# Reshaping a Nanobody Surface, One Variant at a Time

The target is a predicted metal-sulfur cluster biosynthetic enzyme (MinD N-terminal domain family) from Methanopyri, and the binder is a nanobody.

Target sequence: MPSEEEVLKELKKVKDPHTGLDIVSMRLVEEVNADEENIEVVVRPTNPFCPSALMIVEQVKATLESAFEGVNVDVKLVGHVLTEEEE

Starting binder sequence: QVQLVESGGGSVQAGGSLRLSCAASGSTSLIIIRGWFRQAPGKEREGVAALEPVEDKTYYADSVKGRFTVSLDNAKNTVYLQMNSLKPEDTALYYCAAARAFDIRWDDPSEYDYWGQGTQVTVSA

The two are predicted to dock like this:
Amino acid sequence: MPSEEEVLKELKKVKDPHTGLDIVSMRLVEEVNADEENIEVVVRPTNPFCPSALMIVEQVKATLESAFEGVNVDVKLVGHVLTEEEE
Amino acid sequence: QVQLVESGGGSVQAGGSLRLSCAASGSTSLIIIRGWFRQAPGKEREGVAALEPVEDKTYYADSVKGRFTVSLDNAKNTVYLQMNSLKPEDTALYYCAAARAFDIRWDDPSEYDYWGQGTQVTVSA
């Protein structure tokens, strides 16, 4: 069963390619919610034009799906021009 | 948006014990490390103890090792500092702090994102 601590441990593996730092320590993760069936992660880039944002989202999704089989993983990107929604 | 509220401070004679509590509220799921700092009059704020549950790490200042214990109650979102064998030198304003980053210097106040207002501990001879 995924816990938020276990999700954070996996998210430490996801690095911003420009800085080499994990996305949690870079404060790119705005929310983590987890239960037995679902993980939700909200990512907010440092600026709305960040070119790595989609790659980071895909890496988060892939990393969590690999670690937590049978769990629905939903990664939301907010505050980016490609999503157009700043909520 | 994390708020930290300390409690449990007070006055005690040397050799006594106190337990400090720090309740966290708000968006606490992203907190990686929680620490206790203290500041005596005329001195700089110093790290006392810290706990990083994700990586199962605890840290203590040499001056408190064996006397103080840091722990976390996840259900109550509360970190504790058990202080035993208290000495007058332990007299200080004690602060709770939290950070959203891995691999920080646990005893460096500049690494911490959120701070409580502090609770006074006074140890008389």
């Amino acid at each position: 069963m995924p816990s938020e601590e276990e999700v954070l441990k996996e998210l430490k593996k996801v690095k911003d390619p420009h800085t080499g730092l994990d996305i949690v320590s870079m404060r790119l993760v705005e929310e983590v919610n987890a239960d037995e069936e679902n993980i939700e992660v909200v990512v907010r880039p440092t600026n709305p034009f960040c070119p790595s944002a989609l790659m980071i989202v895909e890496q988060v999704k892939a990393t969590l799906e690999s670690a937590f089989e049978g769990v629905n993983v939903d990664v939301k990107l907010v505050g980016h021009v490609l999503t157009e929604e700043e909520e | 948006q994390v708020q930290l509220v300390e409690s449990g401070g007070g006055s005690v004679q040397a050799g006594g014990s106190l337990r400090l509590s720090c309740a966290a509220s708000g968006s606490t799921s992203l907190i990686i490390i929680r620490g206790w700092f203290r500041q005596a009059p005329g001195k700089e704020r110093e790290g006392v103890a810290a706990l990083e549950p994700v990586e199962d790490k605890t840290y203590y200042a040499d001056s408190v090792k064996g006397r103080f214990t840091v722990s976390l109650d996840n259900a109550k979102n509360t970190v504790y500092l058990q202080m035993n064998s208290l000495k007058p030198e332990d007299t200080a304003l004690y602060y709770c702090a939290a950070a959203r980053a891995f691999d920080i210097r646990w005893d460096d106040p500049s690494e911490y994102d959120y701070w409580g207002q502090g609770t006074q501990v006074t140890v008389s001879a």

Both the structures and the effect of every mutation here are computed by a structure prediction model, not measured in a laboratory. Residues are numbered sequentially along each chain as shown.

## Ser29Ile

Does Ser29Ile, in the binder's CDR1, make this binder stickier to the target? No, the prediction is about equally sticky, so the current lead stays as it is. Ser29 only grazes the target's Glu4, Leu8 and Val32. Ile29 rests more firmly against Glu4, but elsewhere the binder's Val54 loses its contact with Leu8. One contact gained against one lost may explain the even result.

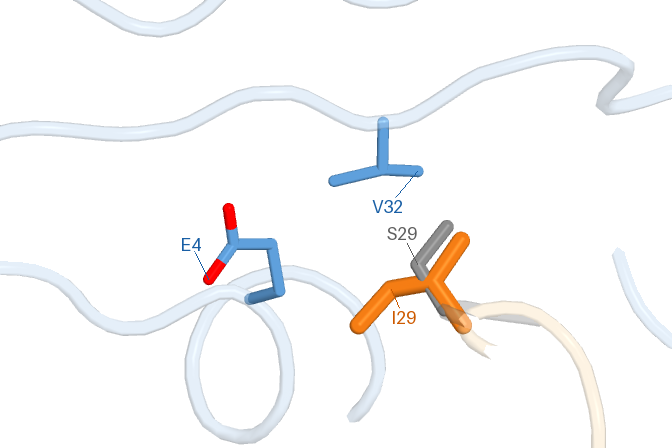
Ser29Ile, with the old side chain in gray, the new one in orange, and the target's Glu4 and Val32 in blue. Here and below, any dashes link polar atoms that lie close in one sampled model; the text follows the consensus of the predictions, so the two can differ.

## Phe102Tyr

Does Phe102Tyr, in CDR3, reduce binding to the target? Yes, it is predicted to reduce it greatly, and the mutation is dropped. Phe102 sits against Leu8, Lys12 and Val24 on the target's helices, while its own backbone hydrogen-bonds to Ser25. With Tyr102, the model can no longer place the residue reliably. Tyrosine is phenylalanine plus a polar hydroxyl, and that group probably suits this largely greasy contact poorly.

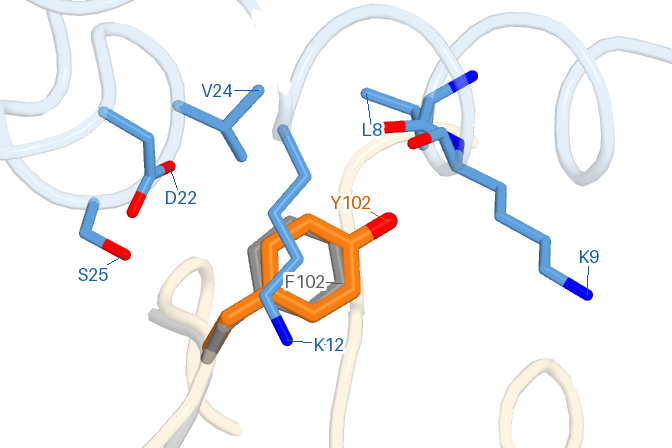
Phe102Tyr, shown with target residues including Leu8, Lys12, Val24 and Ser25.

## Leu30Gly

With respect to the target, does the Leu30Gly variant of the binder bind more tightly than the current lead? No; binding is predicted to be far weaker, and Leu30 stays. This CDR1 leucine packs against the target's Val29, Glu30 and Val32, along a loop and the strand that follows it. Glycine has no side chain to fill that place, which likely explains why the model loses confidence in how the residue sits.

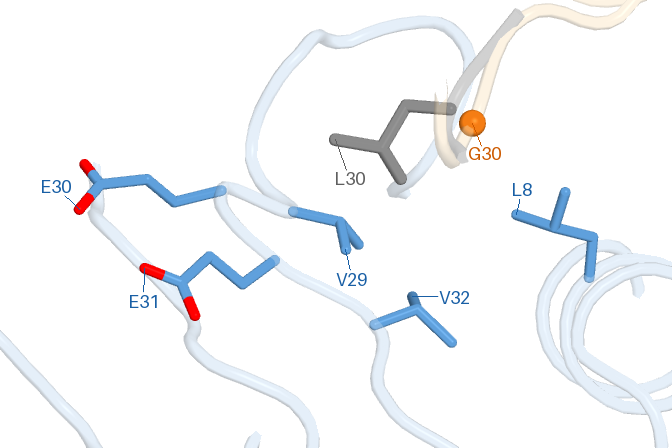
Leu30Gly, laid onto the earlier design's pose, near the target's Leu8, Val29, Glu30 and Val32.

## Arg100Met/Asp103Asn

Does Arg100Met/Asp103Asn, a pair in CDR3, make this binder stickier to the target? No, it is predicted to be much less sticky, and neither mutation is kept. Arg100 packs on the target's Arg27, and its side chain hydrogen-bonds to the backbone of Val29. Asp103 forms a salt bridge with the target's Lys12. Both replacements are uncharged, so the loss of charge is a likely factor, and neither new residue gets a dependable position. The pair doesn't show which mutation costs more.

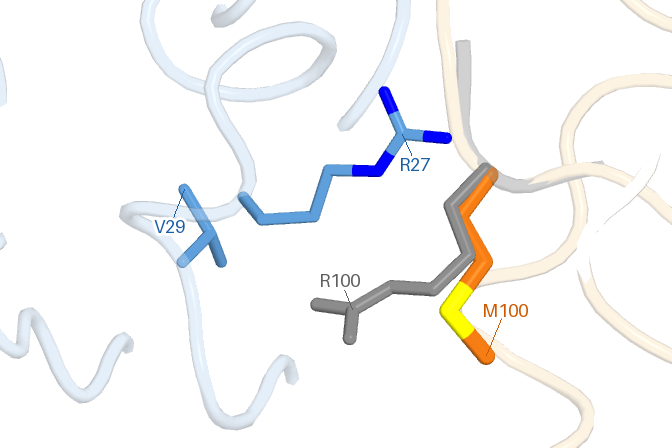
Arg100Met, laid onto the earlier design's pose, beside the target's Arg27 and Val29.

## Leu30Phe

Does Leu30Phe reduce binding to the target? Yes, a large reduction is predicted, and leucine remains in the current lead. Leu30 packs on Val29, Glu30 and Val32 of the target; the model has no settled placement for Phe30. Phenylalanine is also greasy, so hydrophobicity alone doesn't seem to be enough. Its larger, flat ring may simply fit this spot poorly.

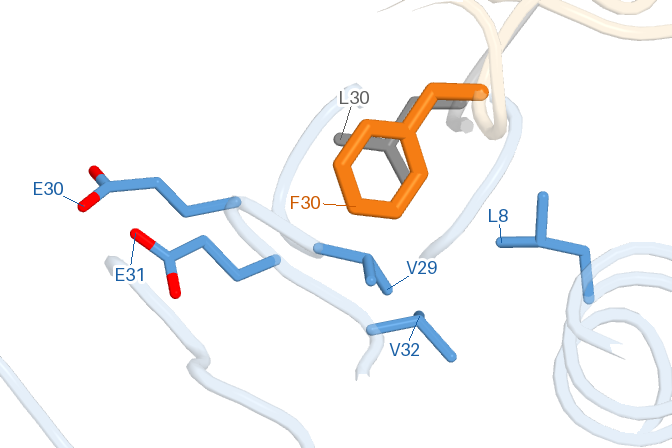
Leu30Phe, with the target's Leu8, Val29, Glu30, Glu31 and Val32.

## Ala101Ser

With respect to the target, does the Ala101Ser variant of the binder bind more tightly than the current lead? No; binding is predicted to be much weaker, so Ala101 is retained. This small CDR3 residue lies against the target's Ser25, between the binder's Arg100 and Phe102. Serine adds only a hydroxyl, yet its position becomes uncertain in the model. The added polarity may be unwelcome here, though the contacts alone don't prove it.

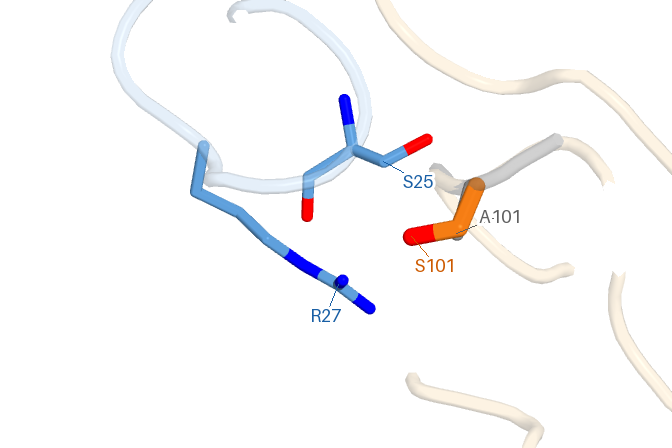
Ala101Ser, laid onto the earlier design's pose, near the target's Ser25 and Arg27.

## Ile33Thr/Arg105Asp

Does Ile33Thr/Arg105Asp make this binder stickier to the target? Yes, stickier by prediction, and both mutations carry forward into the current lead. Ile33 is in CDR1 and Arg105 in CDR3, and neither has a steady contact with the target before or after the change. One mutation swaps a greasy side chain for a polar one; the other turns a positive charge negative. The contacts don't explain the gain, and the pair leaves open which mutation brings it.

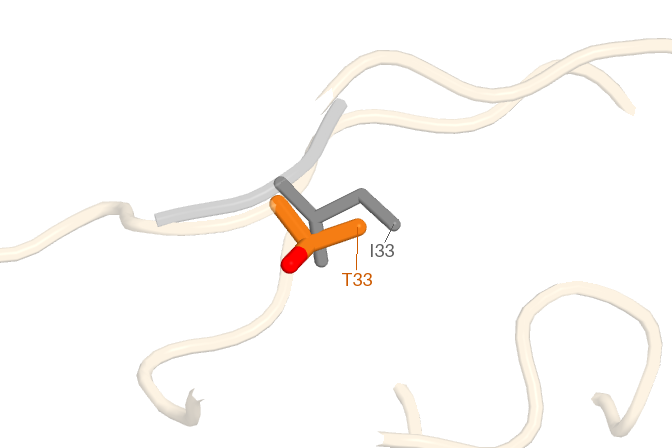
Ile33Thr, with no target residue close enough to be drawn.

## Leu30Val/Phe102Asn

Does Leu30Val/Phe102Asn reduce binding to the target? Yes, it is predicted to reduce it severely, and the current lead is unchanged. Leu30 packs on the target's Val29 and Glu30, while Phe102 covers Leu8, Lys12 and Val24 and makes its backbone hydrogen bond to Ser25. Neither Val30 nor Asn102 is placed with confidence. Valine is a slightly smaller greasy residue, whereas asparagine is polar and lacks the ring, so Phe102Asn is the more drastic swap. Still, the two effects can't be separated here.

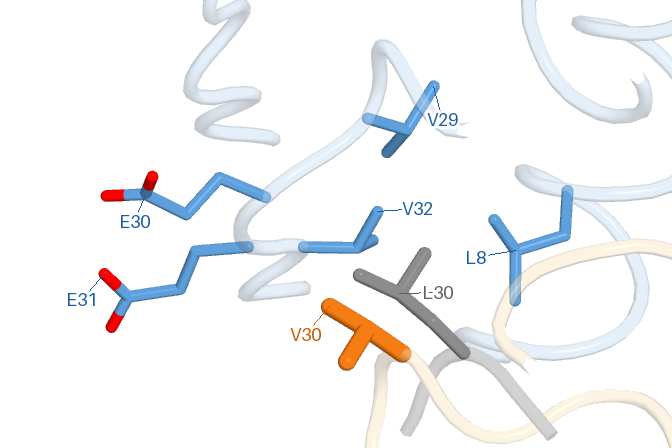
Leu30Val, with the target's Leu8, Val29, Glu30, Glu31 and Val32.

## Glu52Asp

With respect to the target, does the Glu52Asp variant of the binder bind more tightly than the current lead? Yes, it is predicted to bind more tightly, and Asp52 joins the current lead. This CDR2 residue has no steady contact with the target in either form, and the mutation keeps the negative charge on a shorter side chain.

The changes appear elsewhere. The side chain of Arg100 gains a hydrogen bond to the backbone of the target's Arg27, and the backbone of the binder's Glu111 gains one to Arg27 as well. Meanwhile Ile32 loses Val24, and Glu55 loses its packing and salt bridge with Lys12. The benefit is therefore probably indirect, perhaps through a small shift in how the binder sits.

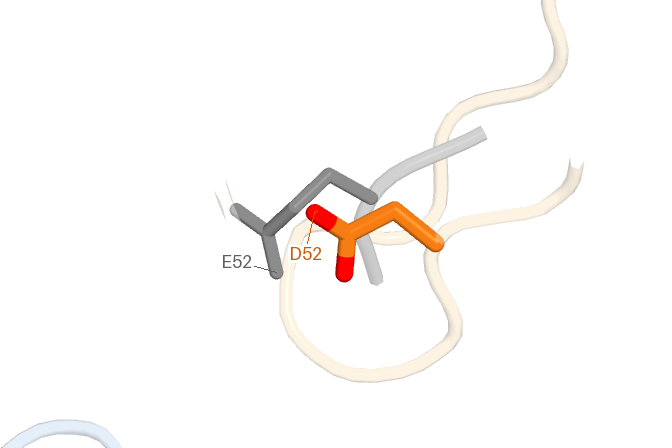
Glu52Asp, with no target residue close enough to be drawn.

## Leu30Gly on the current lead

Does Leu30Gly make this binder stickier to the target now that the background has changed? No, the prediction is again far less sticky, and Leu30 stays. It now packs on the target's Val29 and shares a backbone-to-backbone hydrogen bond with Glu30. Gly30 has no dependable placement. As before, the missing side chain is the likely problem.

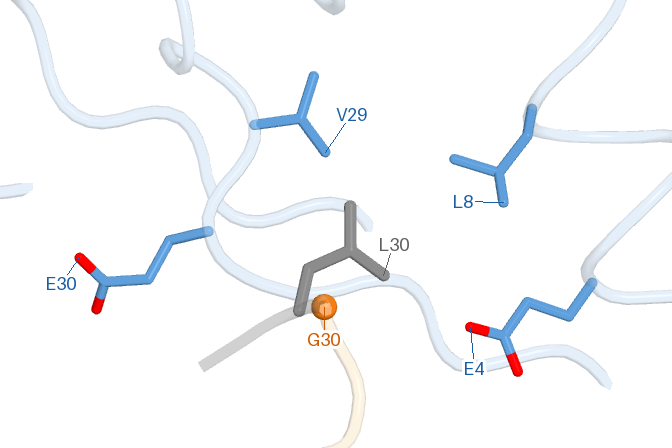
Leu30Gly, laid onto the earlier design's pose, near the target's Glu4, Leu8, Val29 and Glu30.

## Leu30Phe on the current lead

Does Leu30Phe reduce binding to the target in this background? Yes, a large loss is predicted, and the mutation is not kept. This time the model does place Phe30, and it packs on Leu8, Val29, Glu30, Glu31 and Val32, a wider set than Leu30 reaches. More contacts don't mean a better predicted interface. The bulk of the ring may cost more than its extra contacts return.

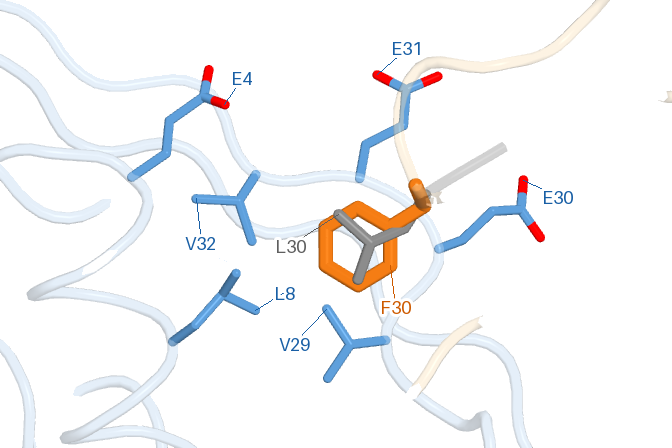
Leu30Phe, with target residues including Leu8, Val29, Glu30, Glu31 and Val32.

## Leu30Ala/Ile32Leu

With respect to the target, does the Leu30Ala/Ile32Leu variant of the binder bind more tightly than the current lead? No; much weaker binding is predicted, and both CDR1 mutations are set aside. Ala30 just brushes Glu30, where Leu30 had packed on Val29 and hydrogen-bonded to Glu30. Leu32 still packs on the target's Leu8, as Ile32 does, and Phe102 gains a contact with Lys9. Alanine's short side chain is a plausible cause, but the pairing keeps Ile32Leu from being cleared.

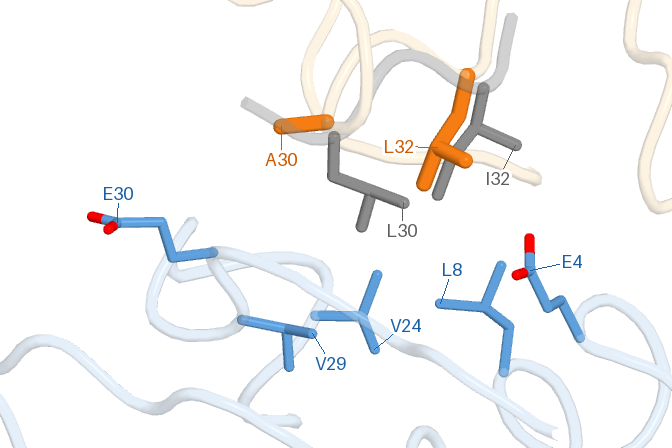
Leu30Ala and Ile32Leu, with the target's Leu8, Val24, Val29 and Glu30 among the residues drawn.

## Asp103Trp/Asp113Trp

Does Asp103Trp/Asp113Trp, both in CDR3, make this binder stickier to the target? No, it is predicted to be far less sticky, and the two aspartates remain. Asp103 now makes only slight contact with the target's Lys12, while Asp113 packs on Arg27 and forms a salt bridge with it. Tryptophan is large and uncharged, so it can't replace a negative charge facing a positive one. Neither tryptophan is placed reliably, and the damage can't be divided between them.

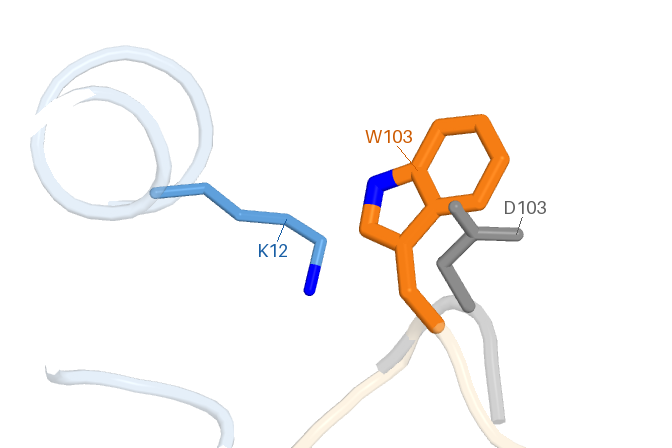
Asp103Trp, laid onto the earlier design's pose, near the target's Lys12.

## Leu30Lys/Phe102Trp

Does Leu30Lys/Phe102Trp reduce binding to the target? Yes, a steep reduction is predicted, and the current lead holds. Leu30 has its packing on Val29 and its backbone hydrogen bond with Glu30; Phe102 packs on Leu8, Lys12 and Val24. The model is unsure of both new residues. Lysine might be expected to like the nearby glutamates, but any such attraction doesn't rescue this pair. Tryptophan keeps the aromatic character in a larger form, so size may matter at 102, although the pairing leaves that unproven.

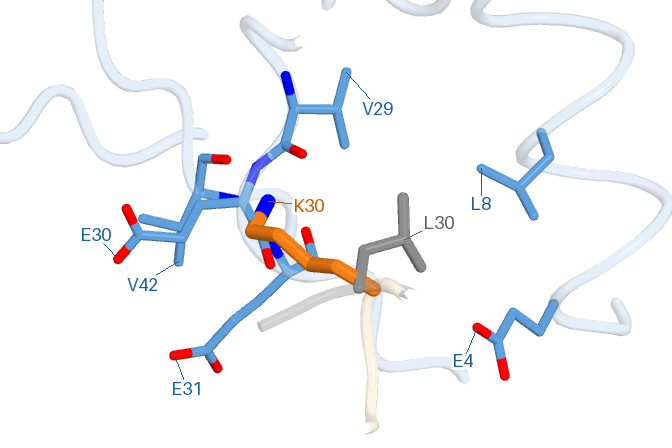
Leu30Lys, laid onto the earlier design's pose, near target residues including Leu8, Val29, Glu30 and Glu31.

## Ser29Ile on the current lead

With respect to the target, does the Ser29Ile variant of the binder bind more tightly than the current lead in this background? Yes, it is predicted to bind more tightly, and Ile29 carries forward. Ser29 barely meets the target's Glu30, whereas Ile29 packs on it. Next door, Leu30 gives up Val29 and gains Leu8. The larger, greasier side chain probably helps by filling space that serine leaves open. The same mutation made little difference in the starting design, so its value seems to depend on the background.

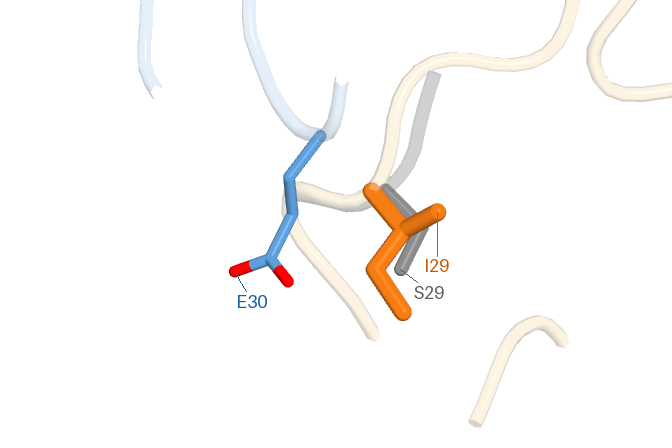
Ser29Ile, beside the target's Glu30.

## Asp103Ser

Does Asp103Ser make this binder stickier to the target? No, much less sticky by prediction, and Asp103 stays. Its contact with the target's Lys12 is slight, yet Ser103 has no trustworthy position. Serine is polar but uncharged, so losing the negative charge near a lysine is a reasonable suspect. So light a contact hardly accounts for the full size of the drop.

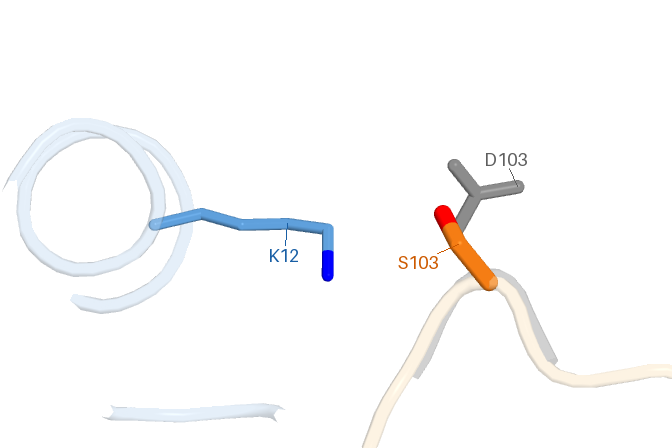
Asp103Ser, laid onto the earlier design's pose, near the target's Lys12.

## The final design

The best design carries Ser29Ile, Ile33Thr, Glu52Asp and Arg105Asp, and is predicted to bind far better than the starting binder.

Final binder sequence: QVQLVESGGGSVQAGGSLRLSCAASGSTILIITRGWFRQAPGKEREGVAALDPVEDKTYYADSVKGRFTVSLDNAKNTVYLQMNSLKPEDTALYYCAAARAFDIDWDDPSEYDYWGQGTQVTVSA

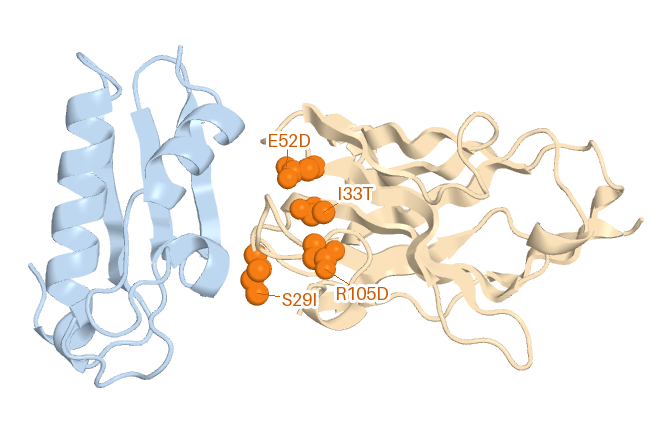
The whole final complex, with the target in pale blue, the binder in pale orange, and the side chains that differ from the start as orange spheres.

## What this target wants from a binder

The predictions favor a greasy patch framed by charge. In CDR1, position 30 wants leucine: glycine and phenylalanine each fail alone, and valine, alanine and lysine fail in pairs. Isoleucine at 29 helps in the later background, and Ile32 offers a greasy contact to the target's Leu8. In CDR2, Val54 packs on Glu5, Leu8 and Lys9, though no variant tests it.

In CDR3, position 102 wants phenylalanine, since even an added hydroxyl is costly, and position 101 favors alanine over serine. Asp103 is best left alone: serine fails there by itself, and asparagine and tryptophan fail in pairs. Arg100 and Asp113 both engage the target's Arg27, which argues for keeping their charges, but they are altered only alongside Asp103.

What to avoid is adding bulk at 30, adding polarity at 101 or 102, or removing the charge at 103. Positions without direct contact still deserve attention: Glu52Asp helps by itself, and Ile33Thr/Arg105Asp helps as a pair, for reasons the contacts don't settle.